Biochemist: What is the target, and where does the binder sit on it?

Structural biologist: It is YhbY, an RNA-binding ribosome assembly protein from Pseudomonadota. The binder, a nanobody, covers a largely helical surface rich in acidic residues, together with an adjoining loop.

Biochemist: The target sequence is MLQITSLQRRELRARAHGLNPVVSIAENGLTEAVLKEIDVCLKAHELIKIRVYGESRDDRIAYYEQICEQLAAAQVQHIGKLLVVYRPAPADAAAVNSEKGQKSRRSAPRKTKRSFQG

The starting nanobody is EVQLVESGGGLVQAGGFLRLSCELRGSISSLYLMAWFRQAPGKEREFVAGMTSSGYTKEFVKGRFTISRDNAKSTVYLQMSSLKPEDTAIYFCARGDGDGVVLLEKFYDYWGRGTQVTVSS

Folding the sequences together gives this model.
Amino acid sequence: MLQITSLQRRELRARAHGLNPVVSIAENGLTEAVLKEIDVCLKAHELIKIRVYGESRDDRIAYYEQICEQLAAAQVQHIGKLLVVYRPAPADAAAVNSEKGQKSRRSAPRKTKRSFQG
Amino acid sequence: EVQLVESGGGLVQAGGFLRLSCELRGSISSLYLMAWFRQAPGKEREFVAGMTSSGYTKEFVKGRFTISRDNAKSTVYLQMSSLKPEDTAIYFCARGDGDGVVLLEKFYDYWGRGTQVTVSS
Repeated sequence: MLQITSLQRRELRARAHGLNPVVSIAENGLTEAVLKEIDVCLKAHELIKIRVYGESRDDRIAYYEQICEQLAAAQVQHIGKLLVVYRPAPADAAAVNSEKGQKSRRSAPRKTKRSFQG
Repeated sequence: EVQLVESGGGLVQAGGFLRLSCELRGSISSLYLMAWFRQAPGKEREFVAGMTSSGYTKEFVKGRFTISRDNAKSTVYLQMSSLKPEDTAIYFCARGDGDGVVLLEKFYDYWGRGTQVTVSS
């Protein structure tokens, strides 16, 4: 399971707030087809919402744990029947690790992400 | 008709080891989702180890129990080492018809009758 700091999790929650779910886990549960779809969505978007149908919170917790362990992703937030999952691309994962040292202060970016580099 | 046949249980002294086997017999030979659960006297059945056909594994008894499979023999193994008296239980093999969440009993469609493991101090 990918580990992220509390600061990273907070920032990802903020980014996820406006996202629409892109994958659903239906009554058949977390099948291999669903896991493959989640993997494809993480490669495309890095940060996604998953909608889980059904009433069992214990099932959703188990789904969340296995998704993130099996796909090497981070748990960001579990809200009702939604699971927010994050997996950066390998190059982005390296950037995330290098930011662990502390940087928001001395190099507080001008906030733009990649477009800031014209 | 699908049958899971466990073997390899028995009485062993603490610190010893056992290898449990679970053979899938009948009209189906594909292993798919496989797991071992155990139930000690007076306790609820609990997950021990499981694996998907894609190779994801989860093992709750850290560093002491390892799940593996042999697809050619339609057999799943639980290698148990450094056994302790608290490992005493009936060990059940379980199979699901497709991959799913290894921890959740609801994904397992077939269950073996269990094999007793008794660890003496």

Numbering runs sequentially along each chain, without an antibody scheme. How do they meet?

Structural biologist: All structures and binding changes here are computational predictions, unconfirmed by measurement. The nanobody's CDR2 faces target Glu65, Gln66, Glu69 and Gln70. Its CDR3 lies across the target's Asp59, Ala62, Tyr63 and Gln66, reaching loop residues Gly29 and Leu30 and nearby Glu32. Each trial is compared with the reference, the best design so far.

Biochemist: The first trial changes the binder's Tyr56 to Ser in CDR2 and Phe107 to Tyr in CDR3. What happens?

Structural biologist: The variant ranks far lower, and the model cannot place it reliably. In the reference, Tyr56 rests against target Gln66, Glu69 and Gln70 and hydrogen-bonds to Glu69, while Phe107 lies against Gly29 and Tyr63. Serine removes a ring and tyrosine adds a hydroxyl, but this trial cannot separate their effects.

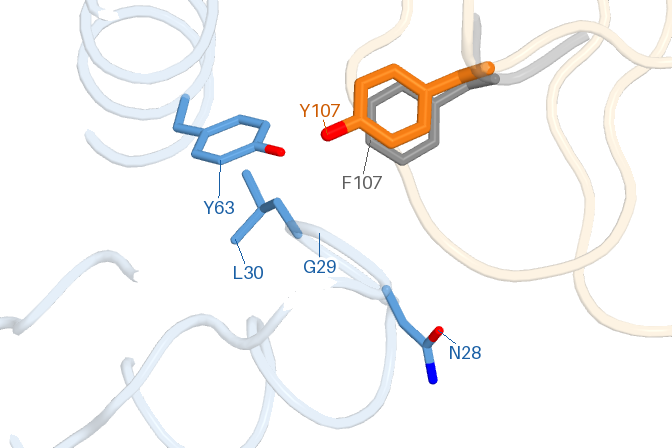
Phe107 to Tyr overlaid on the earlier pose near target Gly29 and Tyr63, with the old side chain gray, the new one orange and target residues blue. Each close-up shows one of several predicted models, with close polar atoms joined by dashes; only those that persist from model to model count as bonds in the text.

Biochemist: What about Val102 to Arg, in CDR3?

Structural biologist: It is far less likely to bind, by the model. Val102 hydrogen-bonds to target Gln66 through its backbone, and with arginine no dependable pose emerges. Arginine has the same backbone atoms, so that contact alone does not explain the loss.

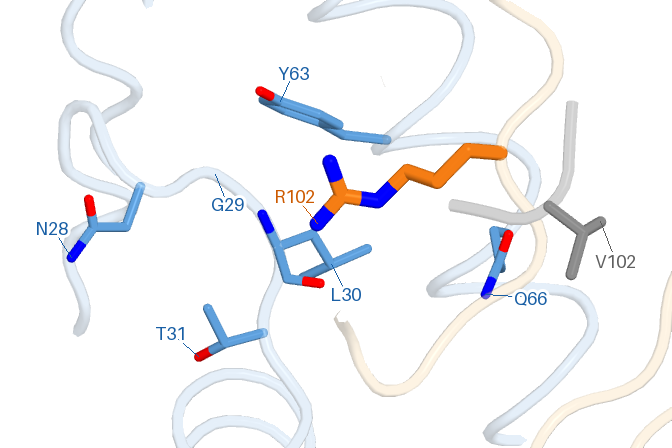
Val102 to Arg overlaid on the earlier pose, with target Leu30, Tyr63 and Gln66.

Biochemist: And Gly98 to Arg together with Phe107 to Asn, both in CDR3?

Structural biologist: The pair ranks higher and becomes the reference. Gly98 has no consistent contact, and Arg98 only grazes target Asn28. Asn107 gives up the ring's packing against Gly29 and Tyr63 without finding a stable partner. The contacts do not account for the gain, and neither substitution can be credited alone.

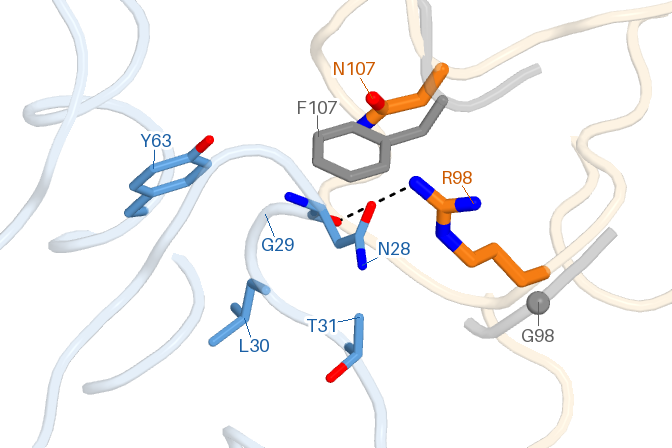
Gly98 to Arg and Phe107 to Asn, with target Asn28, Gly29 and Tyr63.

Biochemist: How does Val102 to Ser fare?

Structural biologist: It is expected to be a much weaker binder. The model finds no trustworthy pose in which to look for the backbone bond to target Gln66. Since a small polar residue does as badly as a long charged one, valine's branched, nonpolar side chain may help shape the loop.

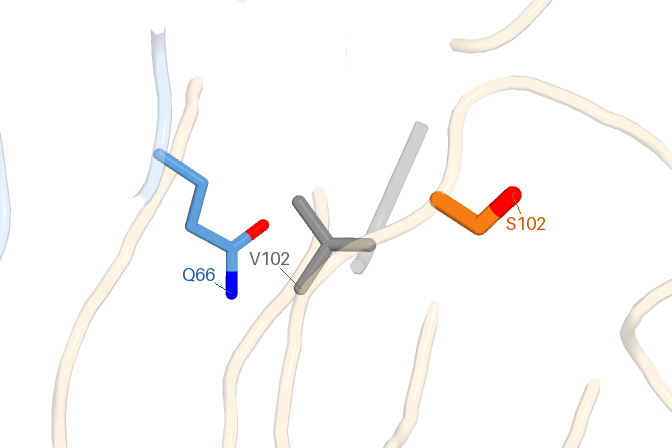
Val102 to Ser overlaid on the earlier pose, with target Gln66.

Biochemist: What comes of Tyr56 to Ser with Gly100 to Phe, in CDR3?

Structural biologist: That combination ranks far lower, with its placement uncertain. It removes the tyrosine lying on target Gln66, Glu69 and Gln70, and adds a bulky ring where Gly100 makes a backbone hydrogen bond to Gln66. Either could be responsible.

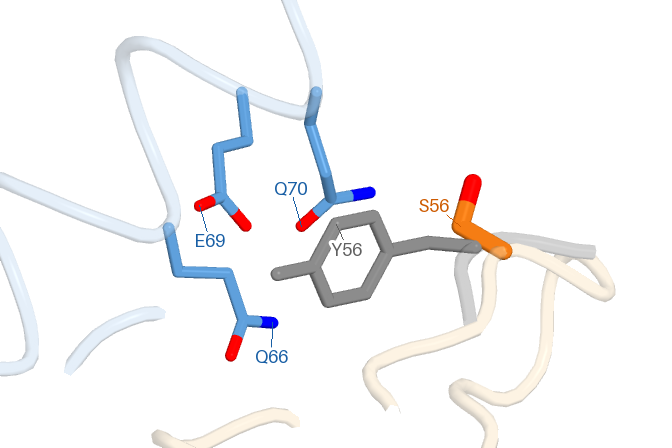
Tyr56 to Ser overlaid on the earlier pose, with target Gln66, Glu69 and Gln70.

Biochemist: And Tyr56 to Ser by itself?

Structural biologist: It is predicted to be strongly deleterious, again without a reliable pose. Serine keeps a hydroxyl, but is probably too short to reach target Glu69 or cover Gln66 and Gln70. This substitution could explain both earlier pairs containing it, leaving Tyr107 and Phe100 unjudged.

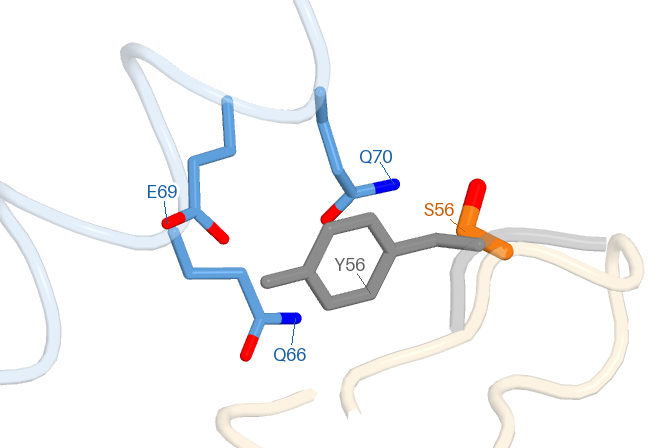
The single substitution Tyr56 to Ser on the earlier pose, beside target Gln66, Glu69 and Gln70.

Biochemist: What does Tyr56 to Arg do?

Structural biologist: The model makes binding far less likely. Arginine could in principle pair with target Glu69, yet no convincing complex forms. I infer that length and positive charge cannot replace a flat, rigid ring that both packs and positions a hydroxyl.

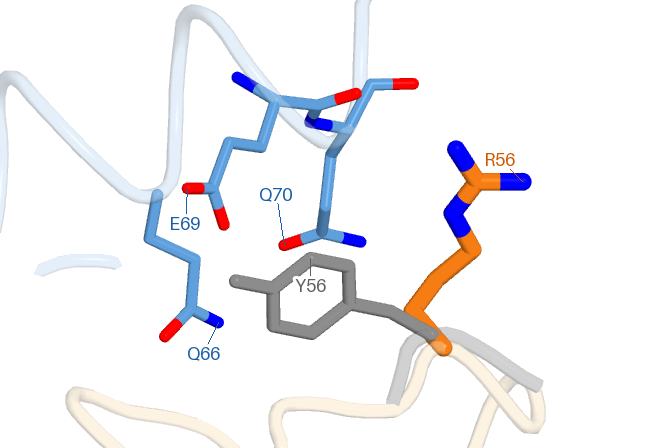
Tyr56 to Arg overlaid on the earlier pose, with target Gln66, Glu69 and Gln70.

Biochemist: How about Val102 to Leu?

Structural biologist: This ranks far lower, and its pose is too uncertain to show whether the bond to target Gln66 survives. Leucine is nonpolar too, but branches farther from the backbone, suggesting that valine's shape matters as well.

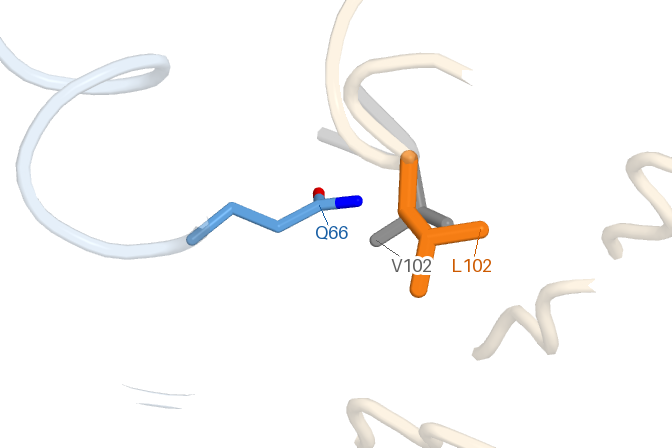
Val102 to Leu, with target Gln66.

Biochemist: And Leu104 to Lys, further along CDR3?

Structural biologist: It is predicted to bind more weakly. Leucine packs against target Asp59 and Ala62, and lysine trades that for a salt bridge with Asp59. The binder's Val101 also loses its packing on Gln66. The charge pair apparently fails to repay the lost fit.

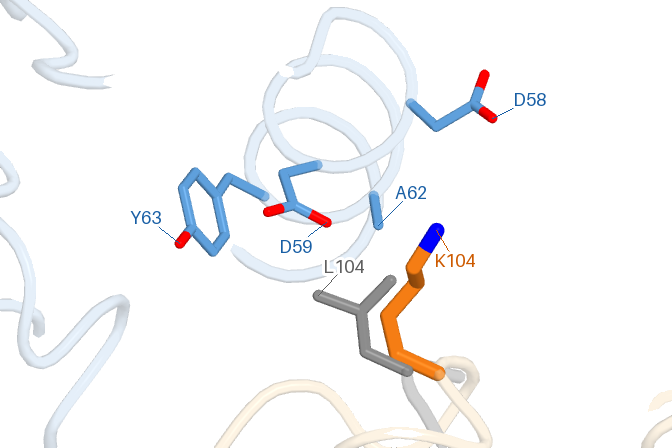
Leu104 to Lys, with target Asp59, Ala62 and Tyr63.

Biochemist: What is the effect of Val101 to Ile, also in CDR3?

Structural biologist: A much weaker binder is expected. Val101 nestles among target Leu30, Ala62, Tyr63 and Gln66, whereas the isoleucine variant has no credible pose. Isoleucine is only slightly larger, so the space may already be full.

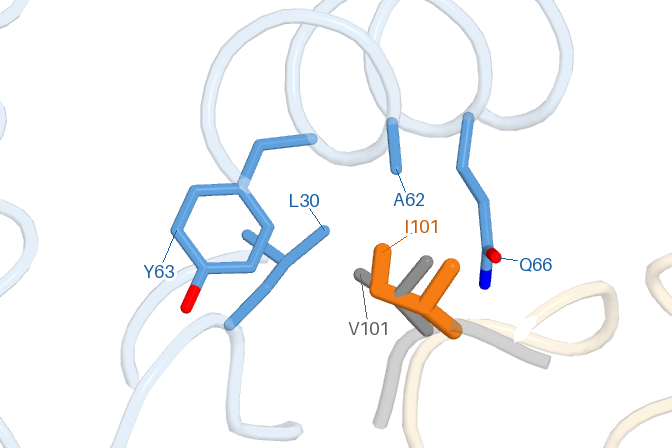
Val101 to Ile, with target Leu30, Ala62, Tyr63 and Gln66.

Biochemist: What about the CDR3 substitution Leu103 to Arg?

Structural biologist: It is predicted to bind more tightly and becomes the reference. Leucine only brushes target Ala62 and Glu65, while arginine packs against Ala62 and forms a salt bridge with Glu65. The binder's Lys58, in CDR2, loses its own bridge to Glu65. A long, positive side chain seems to suit this acidic stretch well enough to offset that.

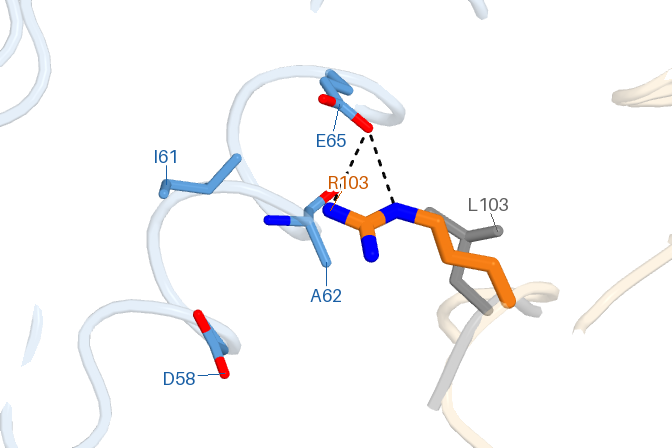
Leu103 to Arg, with target Asp58, Ala62 and Glu65.

Biochemist: How does Val102 to Leu do on this new reference?

Structural biologist: It ranks lower, though by less than before. This time there is a pose, and leucine keeps the backbone hydrogen bond to target Gln66. That contact leaves the drop unexplained, which is compatible with an indirect role for valine in shaping the loop.

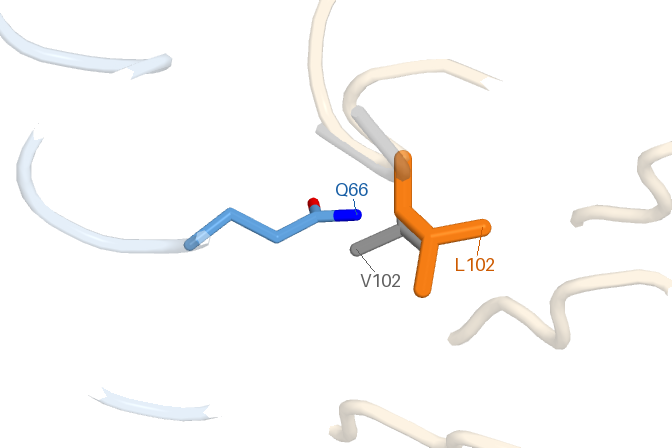
Val102 to Leu in the Arg103 design, with target Gln66.

Biochemist: And Leu104 to Gln?

Structural biologist: That is predicted to be neutral, so the reference stays. Leucine here touches target Asp59, Ala62 and Tyr63. Glutamine hydrogen-bonds to Asp59 and still packs on Ala62. Elsewhere, the binder's Lys58 regains Glu65 and Val101 loses its packing on Gln66. Keeping hold of Ala62 may be why glutamine is tolerated better than lysine.

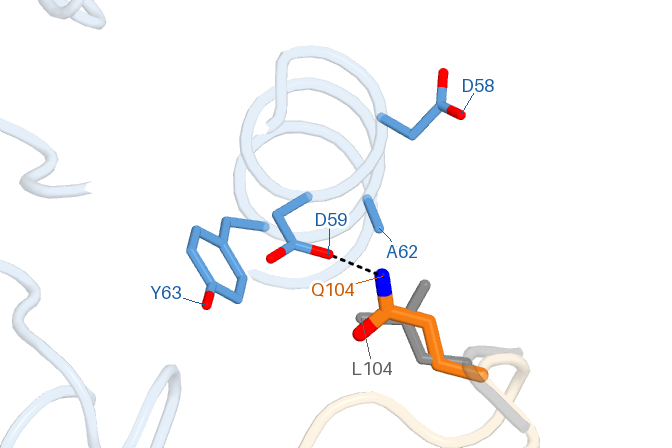
Leu104 to Gln, with target Asp59, Ala62 and Tyr63.

Biochemist: What happens with Arg103 to Lys?

Structural biologist: It ranks about the same, and arginine is retained. Lysine preserves the salt bridge with target Glu65 but not the packing against Ala62. That suggests the positive charge is this position's main contribution.

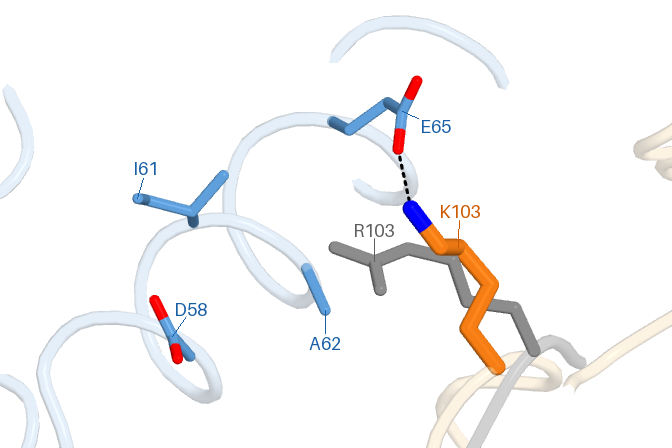
Arg103 to Lys, with target Asp58, Ala62 and Glu65.

Biochemist: How about Gly100 to Asn?

Structural biologist: It is expected to be a stronger binder, and takes over as the reference. Asparagine keeps glycine's backbone bond to target Gln66, adds hydrogen bonds to the backbone of Asn28 and Leu30, and packs against Gly29 and Leu30. A short amide is well suited to a loop's exposed peptide groups, and probably ties that loop and the helix to the same binder residue.

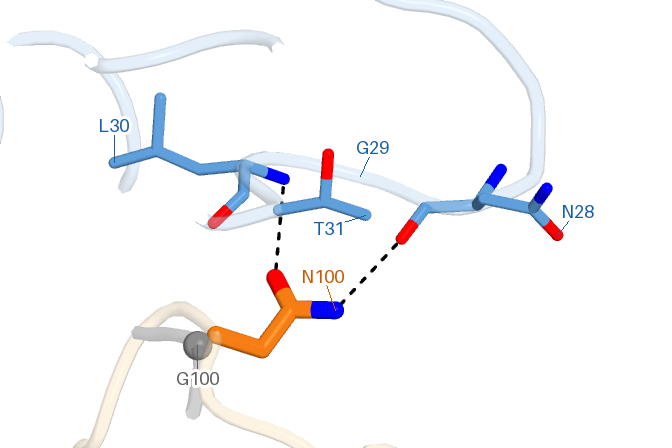
Gly100 to Asn, with target Asn28, Gly29 and Leu30.

Biochemist: And Leu104 to His with Lys106 to Glu, both in CDR3?

Structural biologist: Together they are predicted to be strongly deleterious. Histidine packs on target Asp59 and Ala62 as leucine does, but the salt bridge from Lys106 to Asp59 gives way to neighbouring negative charges. The binder's Val101 also loses its packing on Ala62 and Gln66. Repulsion is a plausible cause, though neither substitution is tested alone.

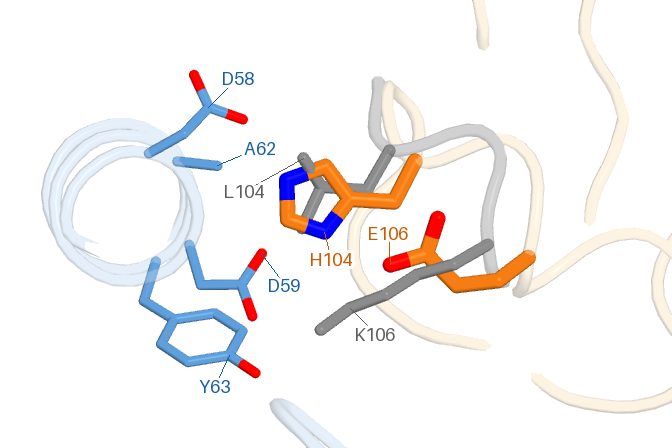
Leu104 to His and Lys106 to Glu, with target Asp58, Asp59 and Ala62.

Biochemist: What does Val101 to Trp do?

Structural biologist: It is predicted to bind much more weakly. Tryptophan still touches target Ala62, Tyr63 and Gln66, but loses Leu30. The binder's Leu104 comes away from Asp59 and Ala62, and Lys106 loses its salt bridge. The large ring probably props CDR3 off the helix, consistent with the size limit that isoleucine suggests.

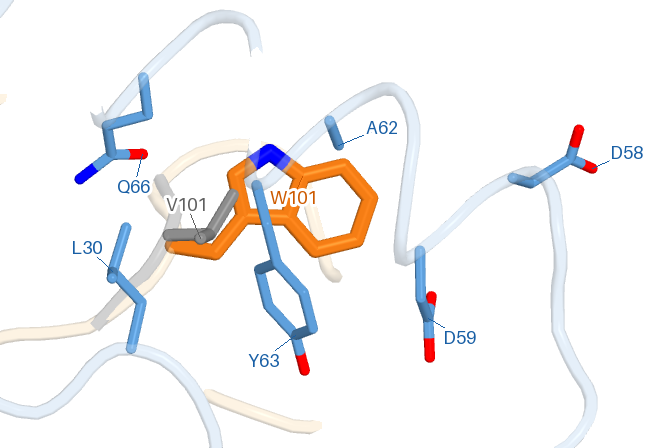
Val101 to Trp, with target Leu30, Ala62, Tyr63 and Gln66.

Biochemist: And Tyr56 to Gly?

Structural biologist: It ranks far lower. Tyrosine's packing on target Gln66, Glu69 and Gln70 and its hydrogen bond to Glu69 shrink to a glancing contact with Gln70. The binder's Asn100 also stops packing on Leu30, so the ring may steady the interface beyond its own neighbourhood.

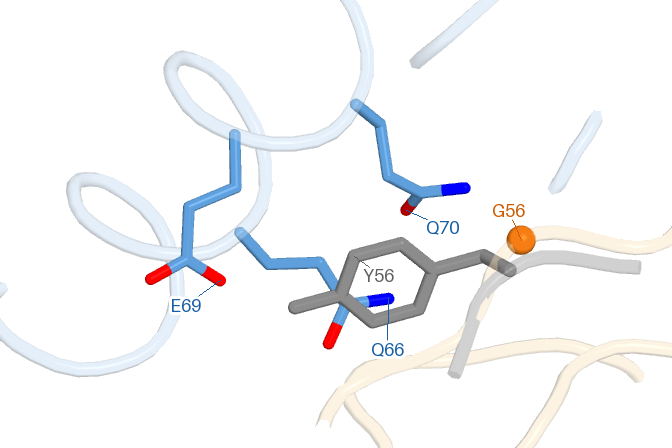
Tyr56 to Gly, with target Gln66, Glu69 and Gln70.

Biochemist: What about changing Arg98 back to Gly?

Structural biologist: Predicted binding is essentially unchanged, and the reference keeps arginine. Arg98 only skims target Asn28 and Thr31, and glycine makes no lasting contact. This hints that Asn107 lies behind the earlier paired gain, although the design has changed since then.

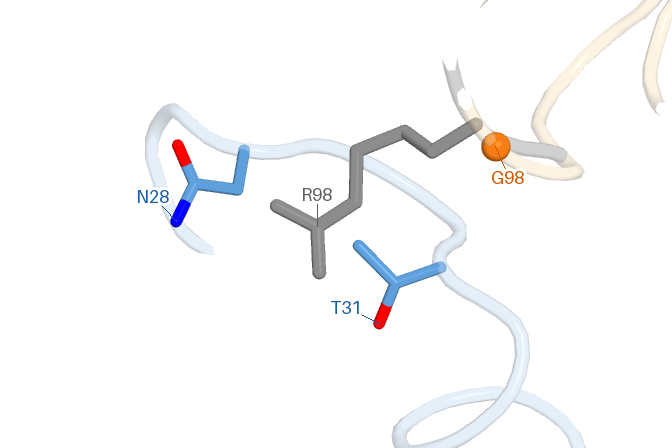
Arg98 to Gly, with target Asn28 and Thr31.

Biochemist: Which design comes out best overall?

Structural biologist: The one carrying Gly98 to Arg, Gly100 to Asn, Leu103 to Arg and Phe107 to Asn. It ranks far higher than the start, and its interface is predicted with confidence. Here Arg103 bridges to target Asp58 as well as Glu65.

Its sequence is EVQLVESGGGLVQAGGFLRLSCELRGSISSLYLMAWFRQAPGKEREFVAGMTSSGYTKEFVKGRFTISRDNAKSTVYLQMSSLKPEDTAIYFCARGDRDNVVRLEKNYDYWGRGTQVTVSS

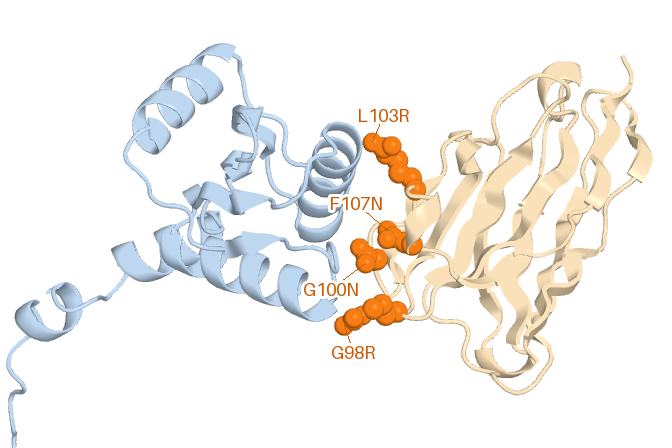
The final complex, with the target pale blue, the binder pale orange and side chains that differ from the start as orange spheres.

Biochemist: So what does this target want from a binder?

Structural biologist: The predictions favor close-fitting side chains around the target's Gln66, with positive charges facing the surrounding acids. On the binder, that means tyrosine at 56 against Gln66, Glu69 and Gln70, valine at 101 between Leu30 and the helix, and valine at 102, whose backbone bonds to Gln66. Asparagine at 100 engages the target loop's backbone. Position 103 suits arginine or lysine opposite Glu65, while Lys58 and Lys106 pair with target Glu69 and Asp59. Position 104 takes leucine or glutamine against Ala62, position 98 tolerates glycine or arginine, and 107 does not appear to need a ring.

The predictions argue against losing the tyrosine at 56, enlarging 101, replacing the valine at 102 and, less certainly, putting an acid at 106. They also discourage adding positive charge indiscriminately: it is predicted to help at 103, where leucine makes little contact, but to hurt at 56, 102 and 104, where the existing residue already seems to fit.